# Designing a nanobody against a bacterial nucleotidyltransferase domain

The target is a bacterial protein containing a polymerase beta nucleotidyltransferase domain, and the sequence used here may be only one domain of it.

Target sequence: MVIMENVHQKIDTMVKRIVSEFHPLKIILFGSHACGSANFDSDVDLLIVMDTKGSKRKQAAKIDASLADRDIPLDLIVVTPQEFEQYQDIAGHILYPAVRQGRVLYENSA

Starting nanobody (VHH): QVQLVESGGGLVQAGGSLRLSCAASGSISRIYSAGWYRQAPGKQRELVAAILGDLNPDYADSVKGRFTLSRDNAKNTVYLQMNSLKPEDTAVYYCNVFYGIDYWGQGTQVTVSS

The predicted pose of the binder on its target:
């Protein structure tokens, strides 16, 4: 039996898989789904704060590929903890609105 | 490791109310993702209510307007306020909290008599 998941359940499933496989420090939902203006075609926009072993774009692609069985559009941005701390207070940077208007979905704080 | 302690279940008359509690203890600083599931005999376990991070809670259609999920991170506790209870709400209710991995409570019986 296939049970139709709502958007929040789909996001939750993706967040849990990201945390379990990639061990991020923080995940922030931003964009239309965070502001309540999303429709069924809107991308889920996730900001992933994590240490990377190489290119952030390659890390984002690896995470995206691990979620290829998803049935909702997804846009991922990976930043390092250093970048997150350095740029979150800089107006004009994508992190500035993401931190202020986004919704924290997961945080692994020490 | 995290331990979940469920409370608040029991027997209630139709139309009555119960409040379920799920207190998380151990190596956990706060609750971001949590929910309540239920399973009646002979049925699949179904999601009742869930919260993901800072998002508003989400509810199964069968309980919308009657159940309210809330979270108190000062106490690392999740609540399910169940109002206007019906006999079809009779089930074992399970708390779920995600903190790196999924943790589950042992379940608490809710029985609604007609």
């Amino acid at each position: 039996m296939v049970i139709m998941e709502n958007v929040h359940q789909k996001i939750d499933t993706m967040v849990k898989r990201i945390v379990s496989e990639f061990h991020p420090l923080k995940i922030i939902l931003f964009g239309s789904h965070a502001c309540g203006s999303a429709n069924f075609d809107s991308d889920v926009d996730l900001l992933i704060v994590m240490d990377t072993k190489g290119s952030k774009r390659k890390q984002a692609a690896k995470i995206d590929a691990s979620l290829a069985d998803r049935d909702i559009p997804l846009d991922l941005i990976v930043v390092t903890p250093q970048e997150f701390e350095q740029y979150q207070d800089i107006a004009g940077h994508i992190l500035y609105p993401a931190v202020r208007q986004g919704r924290v979905l997961y945080e692994n704080s020490a | 490791q995290v331990q979940l302690v469920e409370s608040g279940g029991g027997l209630v008359q139709a139309g009555g109310s119960l409040r379920l509690s799920c207190a998380a203890s151990g190596s956990i600083s706060r609750i971001y993702s949590a929910g309540w599931y239920r399973q009646a005999p002979g049925k699949q376990r179904e999601l009742v209510a869930a919260i993901l991070g800072d998002l508003n809670p989400d509810y199964a259609d069968s309980v919308k307007g009657r159940f309210t999920l809330s979270r108190d991170n000062a106490k690392n506790t999740v609540y399910l306020q169940m109002n206007s209870l019906k006999p079809e709400d009779t089930a074992v209710y399970y708390c779920n909290v995600f903190y790196g991995i999924d943790y589950w409570g042992q379940g608490t019986q809710v029985t609604v008599s007609s």

The site combines a helical face, running from target His8 to Ser20, with the strand from Arg103 to Glu107 and nearby Leu29. Numbering is sequential along each chain and follows no antibody scheme. All structures and outcomes here are computed predictions, untested by experiment.

Each mutant is built on the best design so far, the baseline, and compared with it. Edited residues always belong to the nanobody, and their contact partners to the target.

## Asp54Ser, Phe98Trp and Asp102Asn

In CDR2, Asp54 lies against target Arg103 and hydrogen-bonds to it and to the Val104 backbone. In CDR3, Phe98 rests on Lys16 and Val19, while Asp102 forms a salt bridge with Lys16.

The mutant ranks far worse, with no reliable binding pose. A larger ring and a lost charge may both disturb the area around Lys16, but the edits cannot be separated.

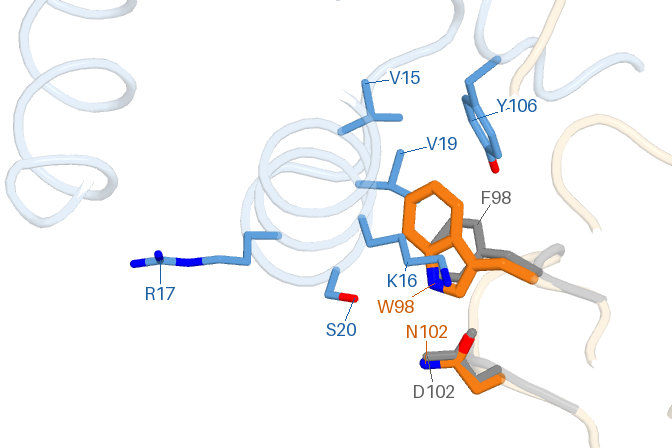
Phe98Trp and Asp102Asn overlaid on the earlier pose near target Lys16 and Val19, with old side chains gray, new ones orange and target residues blue. Throughout, dashed lines are the polar contacts of just the one model drawn; a bond that most other predictions lack is treated as absent in the text.

## Gly53Tyr, Asn56His and Tyr99His

These residues make only glancing contact: Gly53 with target Val104 and Leu105, Asn56 with His8, and Tyr99 with Ser109.

This combination also ranks far worse, and no convincing complex emerges. Tyrosine may not fit where glycine sits beside the strand, though either histidine could contribute.

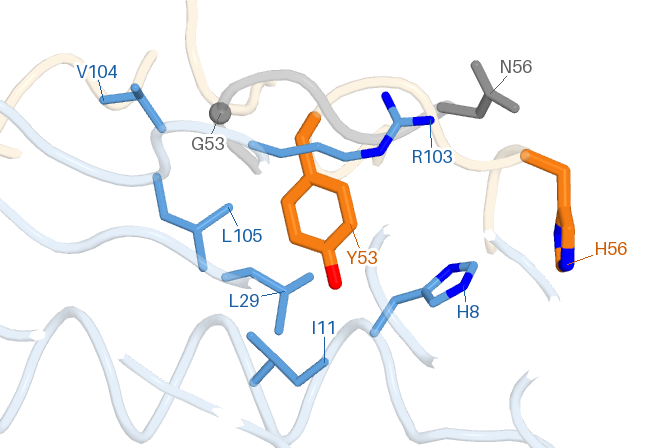
Gly53Tyr and Asn56His near target His8, Val104 and Leu105.

## Leu55Gln

CDR2's Leu55 nestles among target His8, Leu29, Arg103 and Leu105.

With glutamine the design ranks far worse and loses any dependable pose. A polar amide between two target leucines probably gives up water without finding good hydrogen-bond partners.

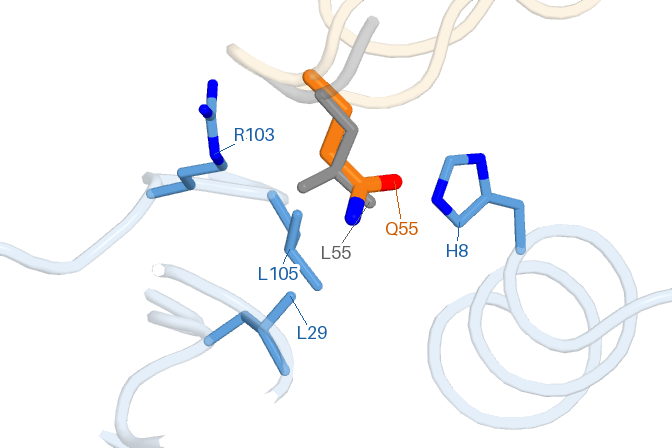
Leu55Gln among target His8, Leu29, Arg103 and Leu105.

## Gly100Tyr

Gly100, in CDR3, brushes target Val19, Ser20 and Tyr106.

The mutant ranks far worse, and its placement is uncertain. The loop may pass too close to the helix for a ring, or need a backbone shape that favors glycine.

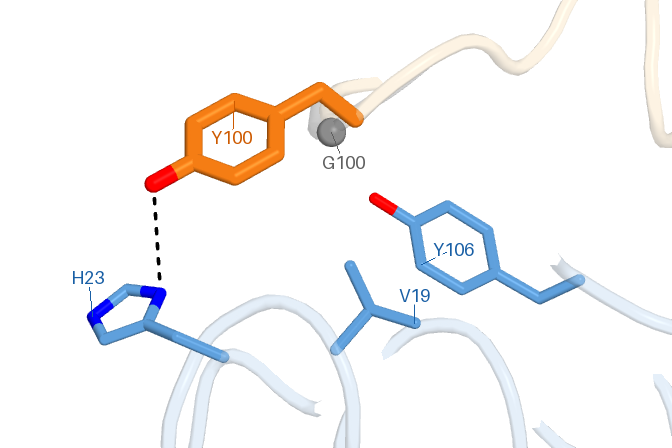
Gly100Tyr near target Val19, His23 and Tyr106.

## Asp54Ser, Asn96Asp and Tyr99Glu

Asp54 holds the target strand at Arg103 and Val104, while Asn96 grazes Lys16 and Tyr99 grazes Ser109.

The result is about level with the baseline, so the starting design stays. Ser54 retains only a light touch on Arg103, and Glu99 skims Tyr106. Asp96 gains a salt bridge with Lys16 but sits near the like-charged Asp12. Elsewhere, binder Tyr32 leaves Val104 and shifts its hydrogen bond to the Glu107 backbone, Leu55 loses Leu29, and Leu52 gains His8. Gains and losses may cancel.

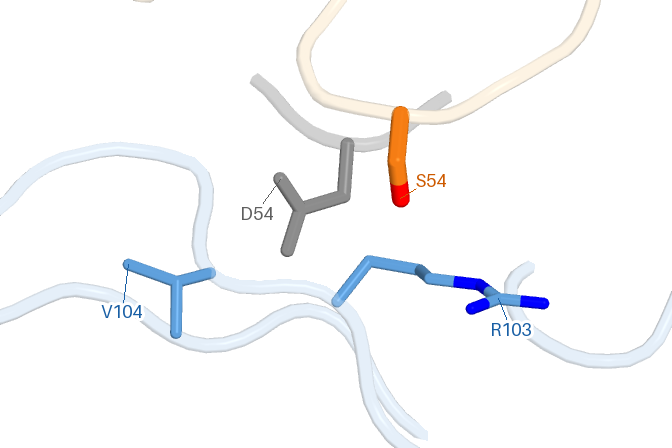
Asp54Ser beside target Arg103 and Val104.

## Ser33Leu

CDR1's Ser33 hydrogen-bonds to target Asp12.

Leucine ranks better and becomes the baseline. It gives up that bond to pack against Lys16 and Tyr106, while binder Leu52 picks up His8. Covering the hydrocarbon part of the lysine and the tyrosine ring seems worth more than serine's polar contact.

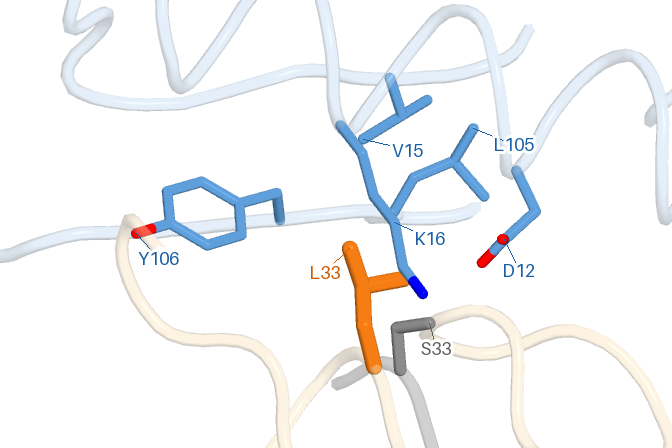
Ser33Leu among target Asp12, Val15, Lys16, Leu105 and Tyr106.

## Ala50Glu

Ala50, in CDR2, has no consistent contact with the target.

Glutamate here ranks far worse, leaving no trustworthy pose. No lost contact explains this, but a long acidic side chain could crowd the interface or repel nearby target Asp12.

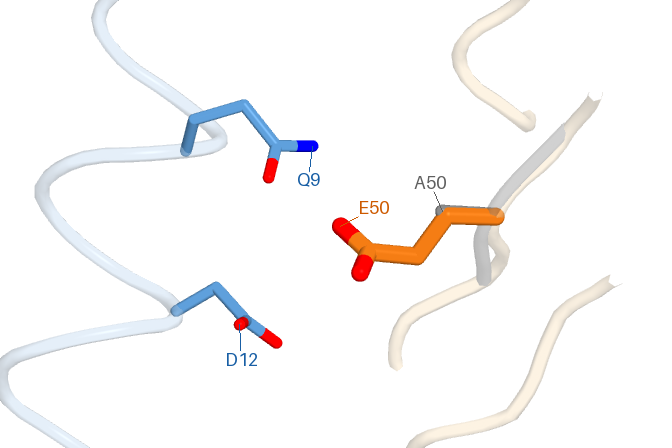
Ala50Glu overlaid on the earlier pose near target Gln9 and Asp12.

## Ser29Glu, Leu55Arg and Gly100Ser

Ser29, in CDR1, lightly touches target Ser109. Leu55 occupies the patch around Leu29 and Leu105, and the Gly100 backbone hydrogen-bonds to Ser20.

Together the edits rank far worse. Glu29 hydrogen-bonds to Ser109, Ser100 keeps the backbone bond, and Arg55 holds the patch except for His8. Binder Leu33 loses Lys16, and Asp54 loses its side-chain bond to Val104. A positive charge among leucines and beside Arg103 is a plausible cost, although no edit is isolated.

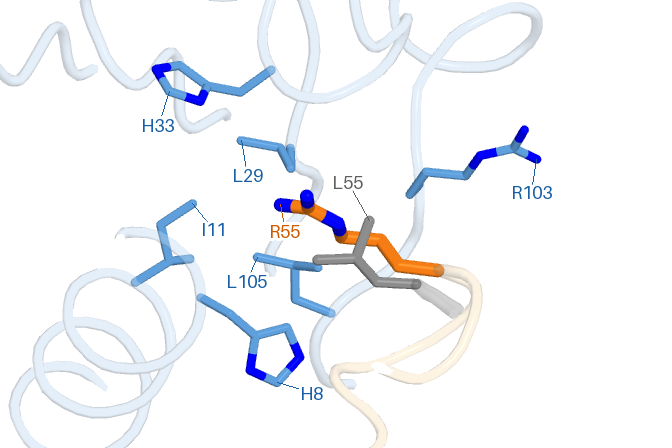
Leu55Arg near target His8, Leu29, Arg103 and Leu105.

## Ser29Leu, Asp54Tyr and Leu55Met

Ser29 sits loosely by target Ser109, Asp54 bonds to the Val104 backbone through both backbone and side chain, and Leu55 fills the neighboring patch.

This mutant ranks worse. Leu29 of the binder packs on Ser109. Tyr54 makes backbone bonds to Arg103 and Val104 but lacks the side-chain bond. Met55 keeps only target Leu29 and Leu105, and Leu33 loses Lys16. The looser packing may matter, but its source is unclear.

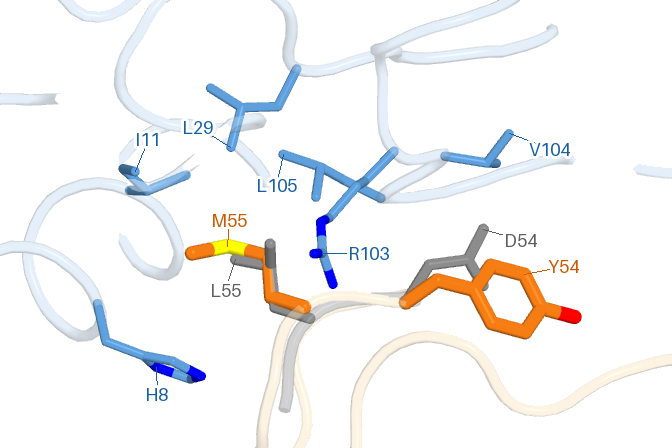
Asp54Tyr and Leu55Met near target Leu29, Arg103, Val104 and Leu105.

## Leu52Gln, Asp58Arg and Phe98Val

Leu52 packs against target His8, Ile11, Asp12 and Leu105. Asp58 leans on His8, and Phe98 covers Lys16, Val19 and Tyr106.

The design ranks far worse and finds no credible pose. Making a hydrophobic contact polar, reversing a charge or shrinking an aromatic residue could each be responsible.

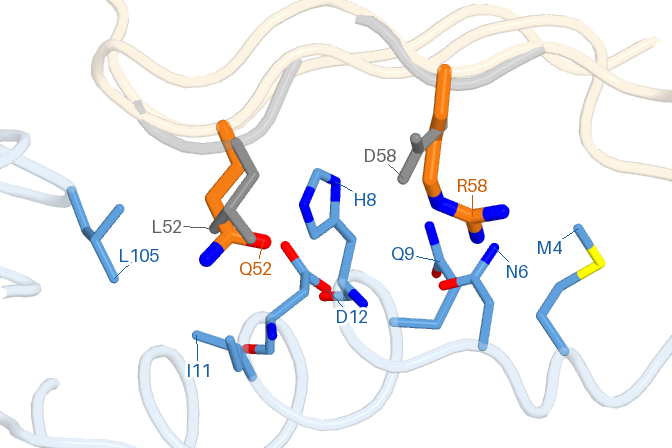
Leu52Gln and Asp58Arg overlaid on the earlier pose near target His8, Ile11, Asp12 and Leu105.

## Asp54Glu

Asp54 packs along target Arg103 and Val104 and hydrogen-bonds to the Val104 backbone.

The longer acid ranks better and joins Leu33 in the baseline. Its contacts are the same, so they do not explain the gain. The extra methylene may allow a more relaxed bonding geometry.

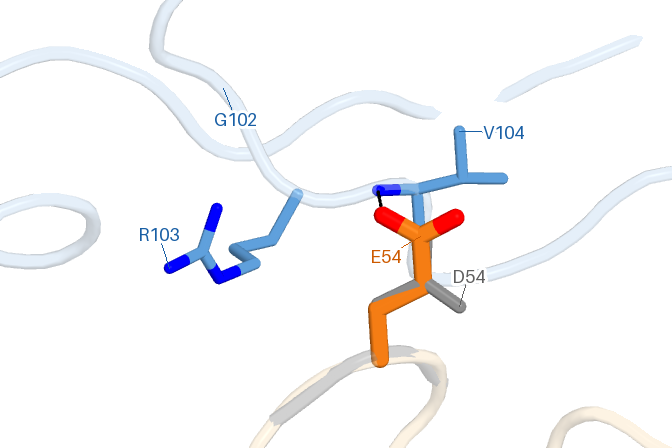
Asp54Glu beside target Gly102, Arg103 and Val104.

## Tyr32Phe

CDR1's Tyr32 lies along the target from Val104 to Glu107 and hydrogen-bonds to Glu107.

The ranking is essentially unchanged, and tyrosine stays. Phe32 preserves the packing without the hydrogen bond, while binder Arg30 gains a salt bridge with Glu107. Either the ring does most of the work or the new bridge compensates.

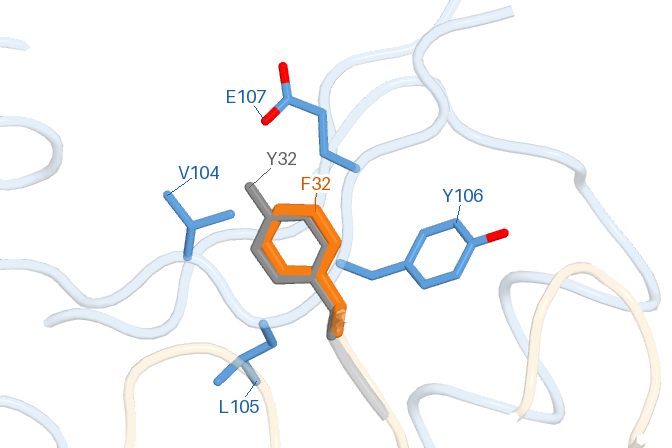
Tyr32Phe along target Val104, Leu105, Tyr106 and Glu107.

## Asp102Ser

Asp102 pairs its negative charge with target Lys16.

Serine ranks far worse, with no well-defined complex. This single edit suggests that the salt bridge is an anchor, consistent with the earlier mutant containing neutral Asn102.

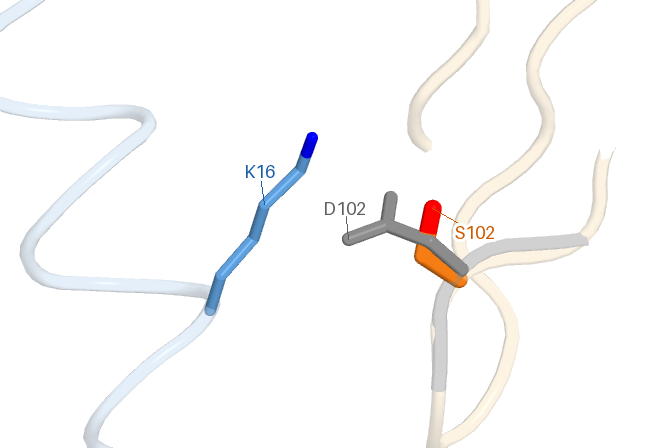
Asp102Ser overlaid on the earlier pose beside target Lys16.

## Asn96Gln

Asn96 only just reaches target Lys16.

Lengthening it ranks worse. Gln96 makes the same faint contact, which leaves the drop unexplained. Since the mutant with similarly short Asp96 holds level, space may be limited here.

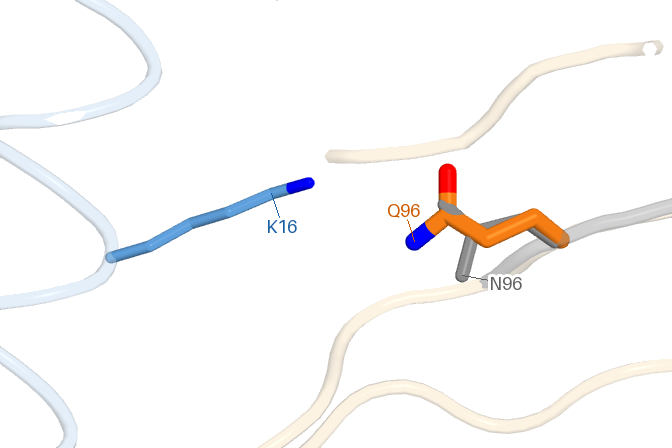
Asn96Gln near target Lys16.

## Leu33Thr

Leu33 rests against target Lys16 and Tyr106.

The threonine mutant ranks worse. Thr33 merely brushes Asp12, Lys16 and Leu105, and binder Leu52 loses His8. Like serine, threonine appears too short and polar to fill this space.

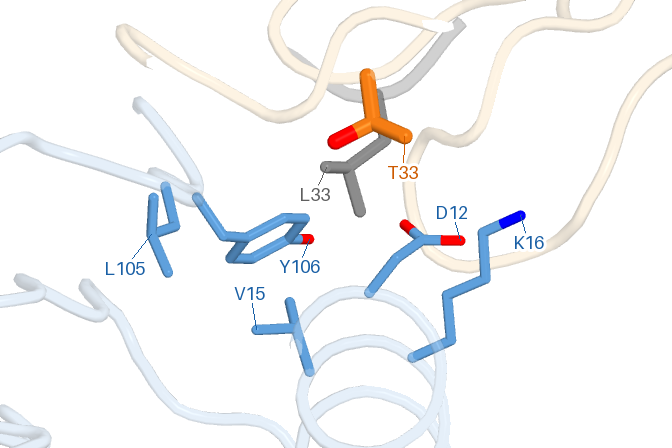
Leu33Thr among target Asp12, Val15, Lys16, Leu105 and Tyr106.

## Leu52Met, Leu55Met and Tyr99Glu

Leu52 and Leu55 cover the patch around target His8, Ile11, Leu29 and Leu105. In this baseline, Tyr99 hydrogen-bonds to Asn108.

The mutant ranks better, and all three edits carry forward. Met52 keeps the leucine's partners, Met55 keeps all but His8, and Glu99 hydrogen-bonds to Tyr106, which binder Leu33 and Phe98 no longer pack against. Flexible methionines may fit the patch while preserving its hydrophobicity. No edit can take the credit alone, however: Met55 also appears in a mutant that ranks worse, and Glu99 in one that holds level.

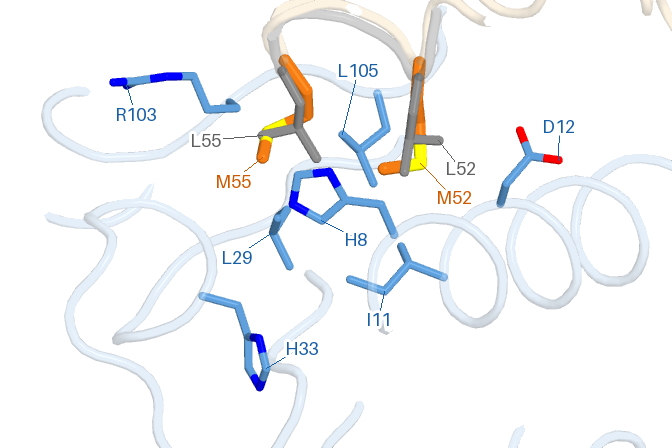
Leu52Met and Leu55Met near target His8, Ile11, Asp12, Leu29, Arg103 and Leu105.

## Ser29Asp

Ser29 now hydrogen-bonds to target Ser109.

Aspartate ranks far worse and is not kept. Asp29 packs on Ser109 and bonds to it through the backbone, but the overall pose shifts. The local contacts do not account for so large a drop. Still, the mutants containing Glu or Leu here also rank worse, hinting that a small, neutral residue suits this edge.

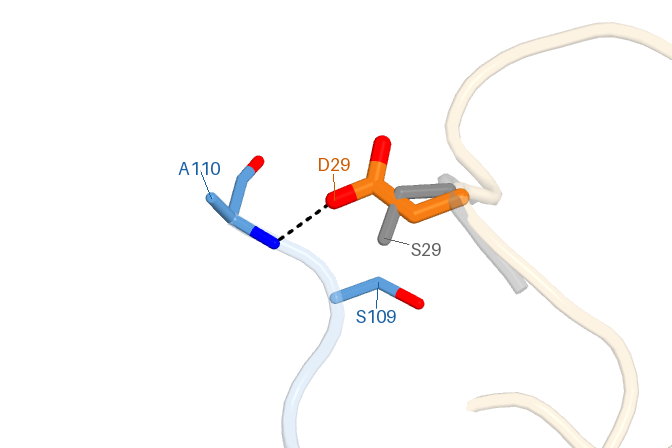
Ser29Asp beside target Ser109 and Ala110.

## The final design

The best design carries Ser33Leu, Leu52Met, Asp54Glu, Leu55Met and Tyr99Glu. It ranks far better than the start, with a confidently predicted interface.

Final sequence: QVQLVESGGGLVQAGGSLRLSCAASGSISRIYLAGWYRQAPGKQRELVAAIMGEMNPDYADSVKGRFTLSRDNAKNTVYLQMNSLKPEDTAVYYCNVFEGIDYWGQGTQVTVSS

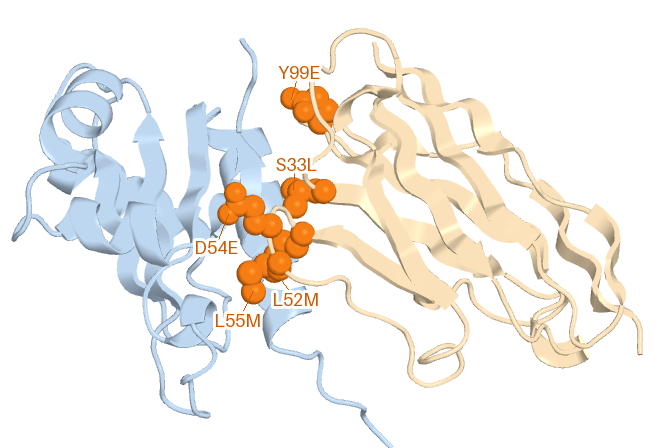
The final complex, with the target pale blue, the binder pale orange and side chains that differ from the start as orange spheres.

## What this target wants from a binder

The predictions favor hydrophobic side chains, methionine or leucine, at binder positions 52 and 55, covering target Ile11, Leu29 and Leu105. Along the target strand, they favor an aromatic ring at 32 and glutamate at 54, bonding to the Val104 backbone, though a mutant with Ser54 shows that these bonds can be traded away.

On the helix, the favored arrangement surrounds target Lys16 with leucine at binder position 33, phenylalanine at 98 and aspartate at 102. Gly100 bonds to target Ser20, while Asp58 meets His8 and Glu99 meets Tyr106. The evidence for Asp58, Phe98 and Glu99 comes only from combined edits.

The predictions argue against polar or charged residues at 55, small polar ones at 33, and losing the charge at 102. They also disfavor glutamate at 50, glutamine at 96, aspartate at 29 and tyrosine at 100, and less certainly a bulky residue at 53. Positions that make little contact with this target are not necessarily free to change.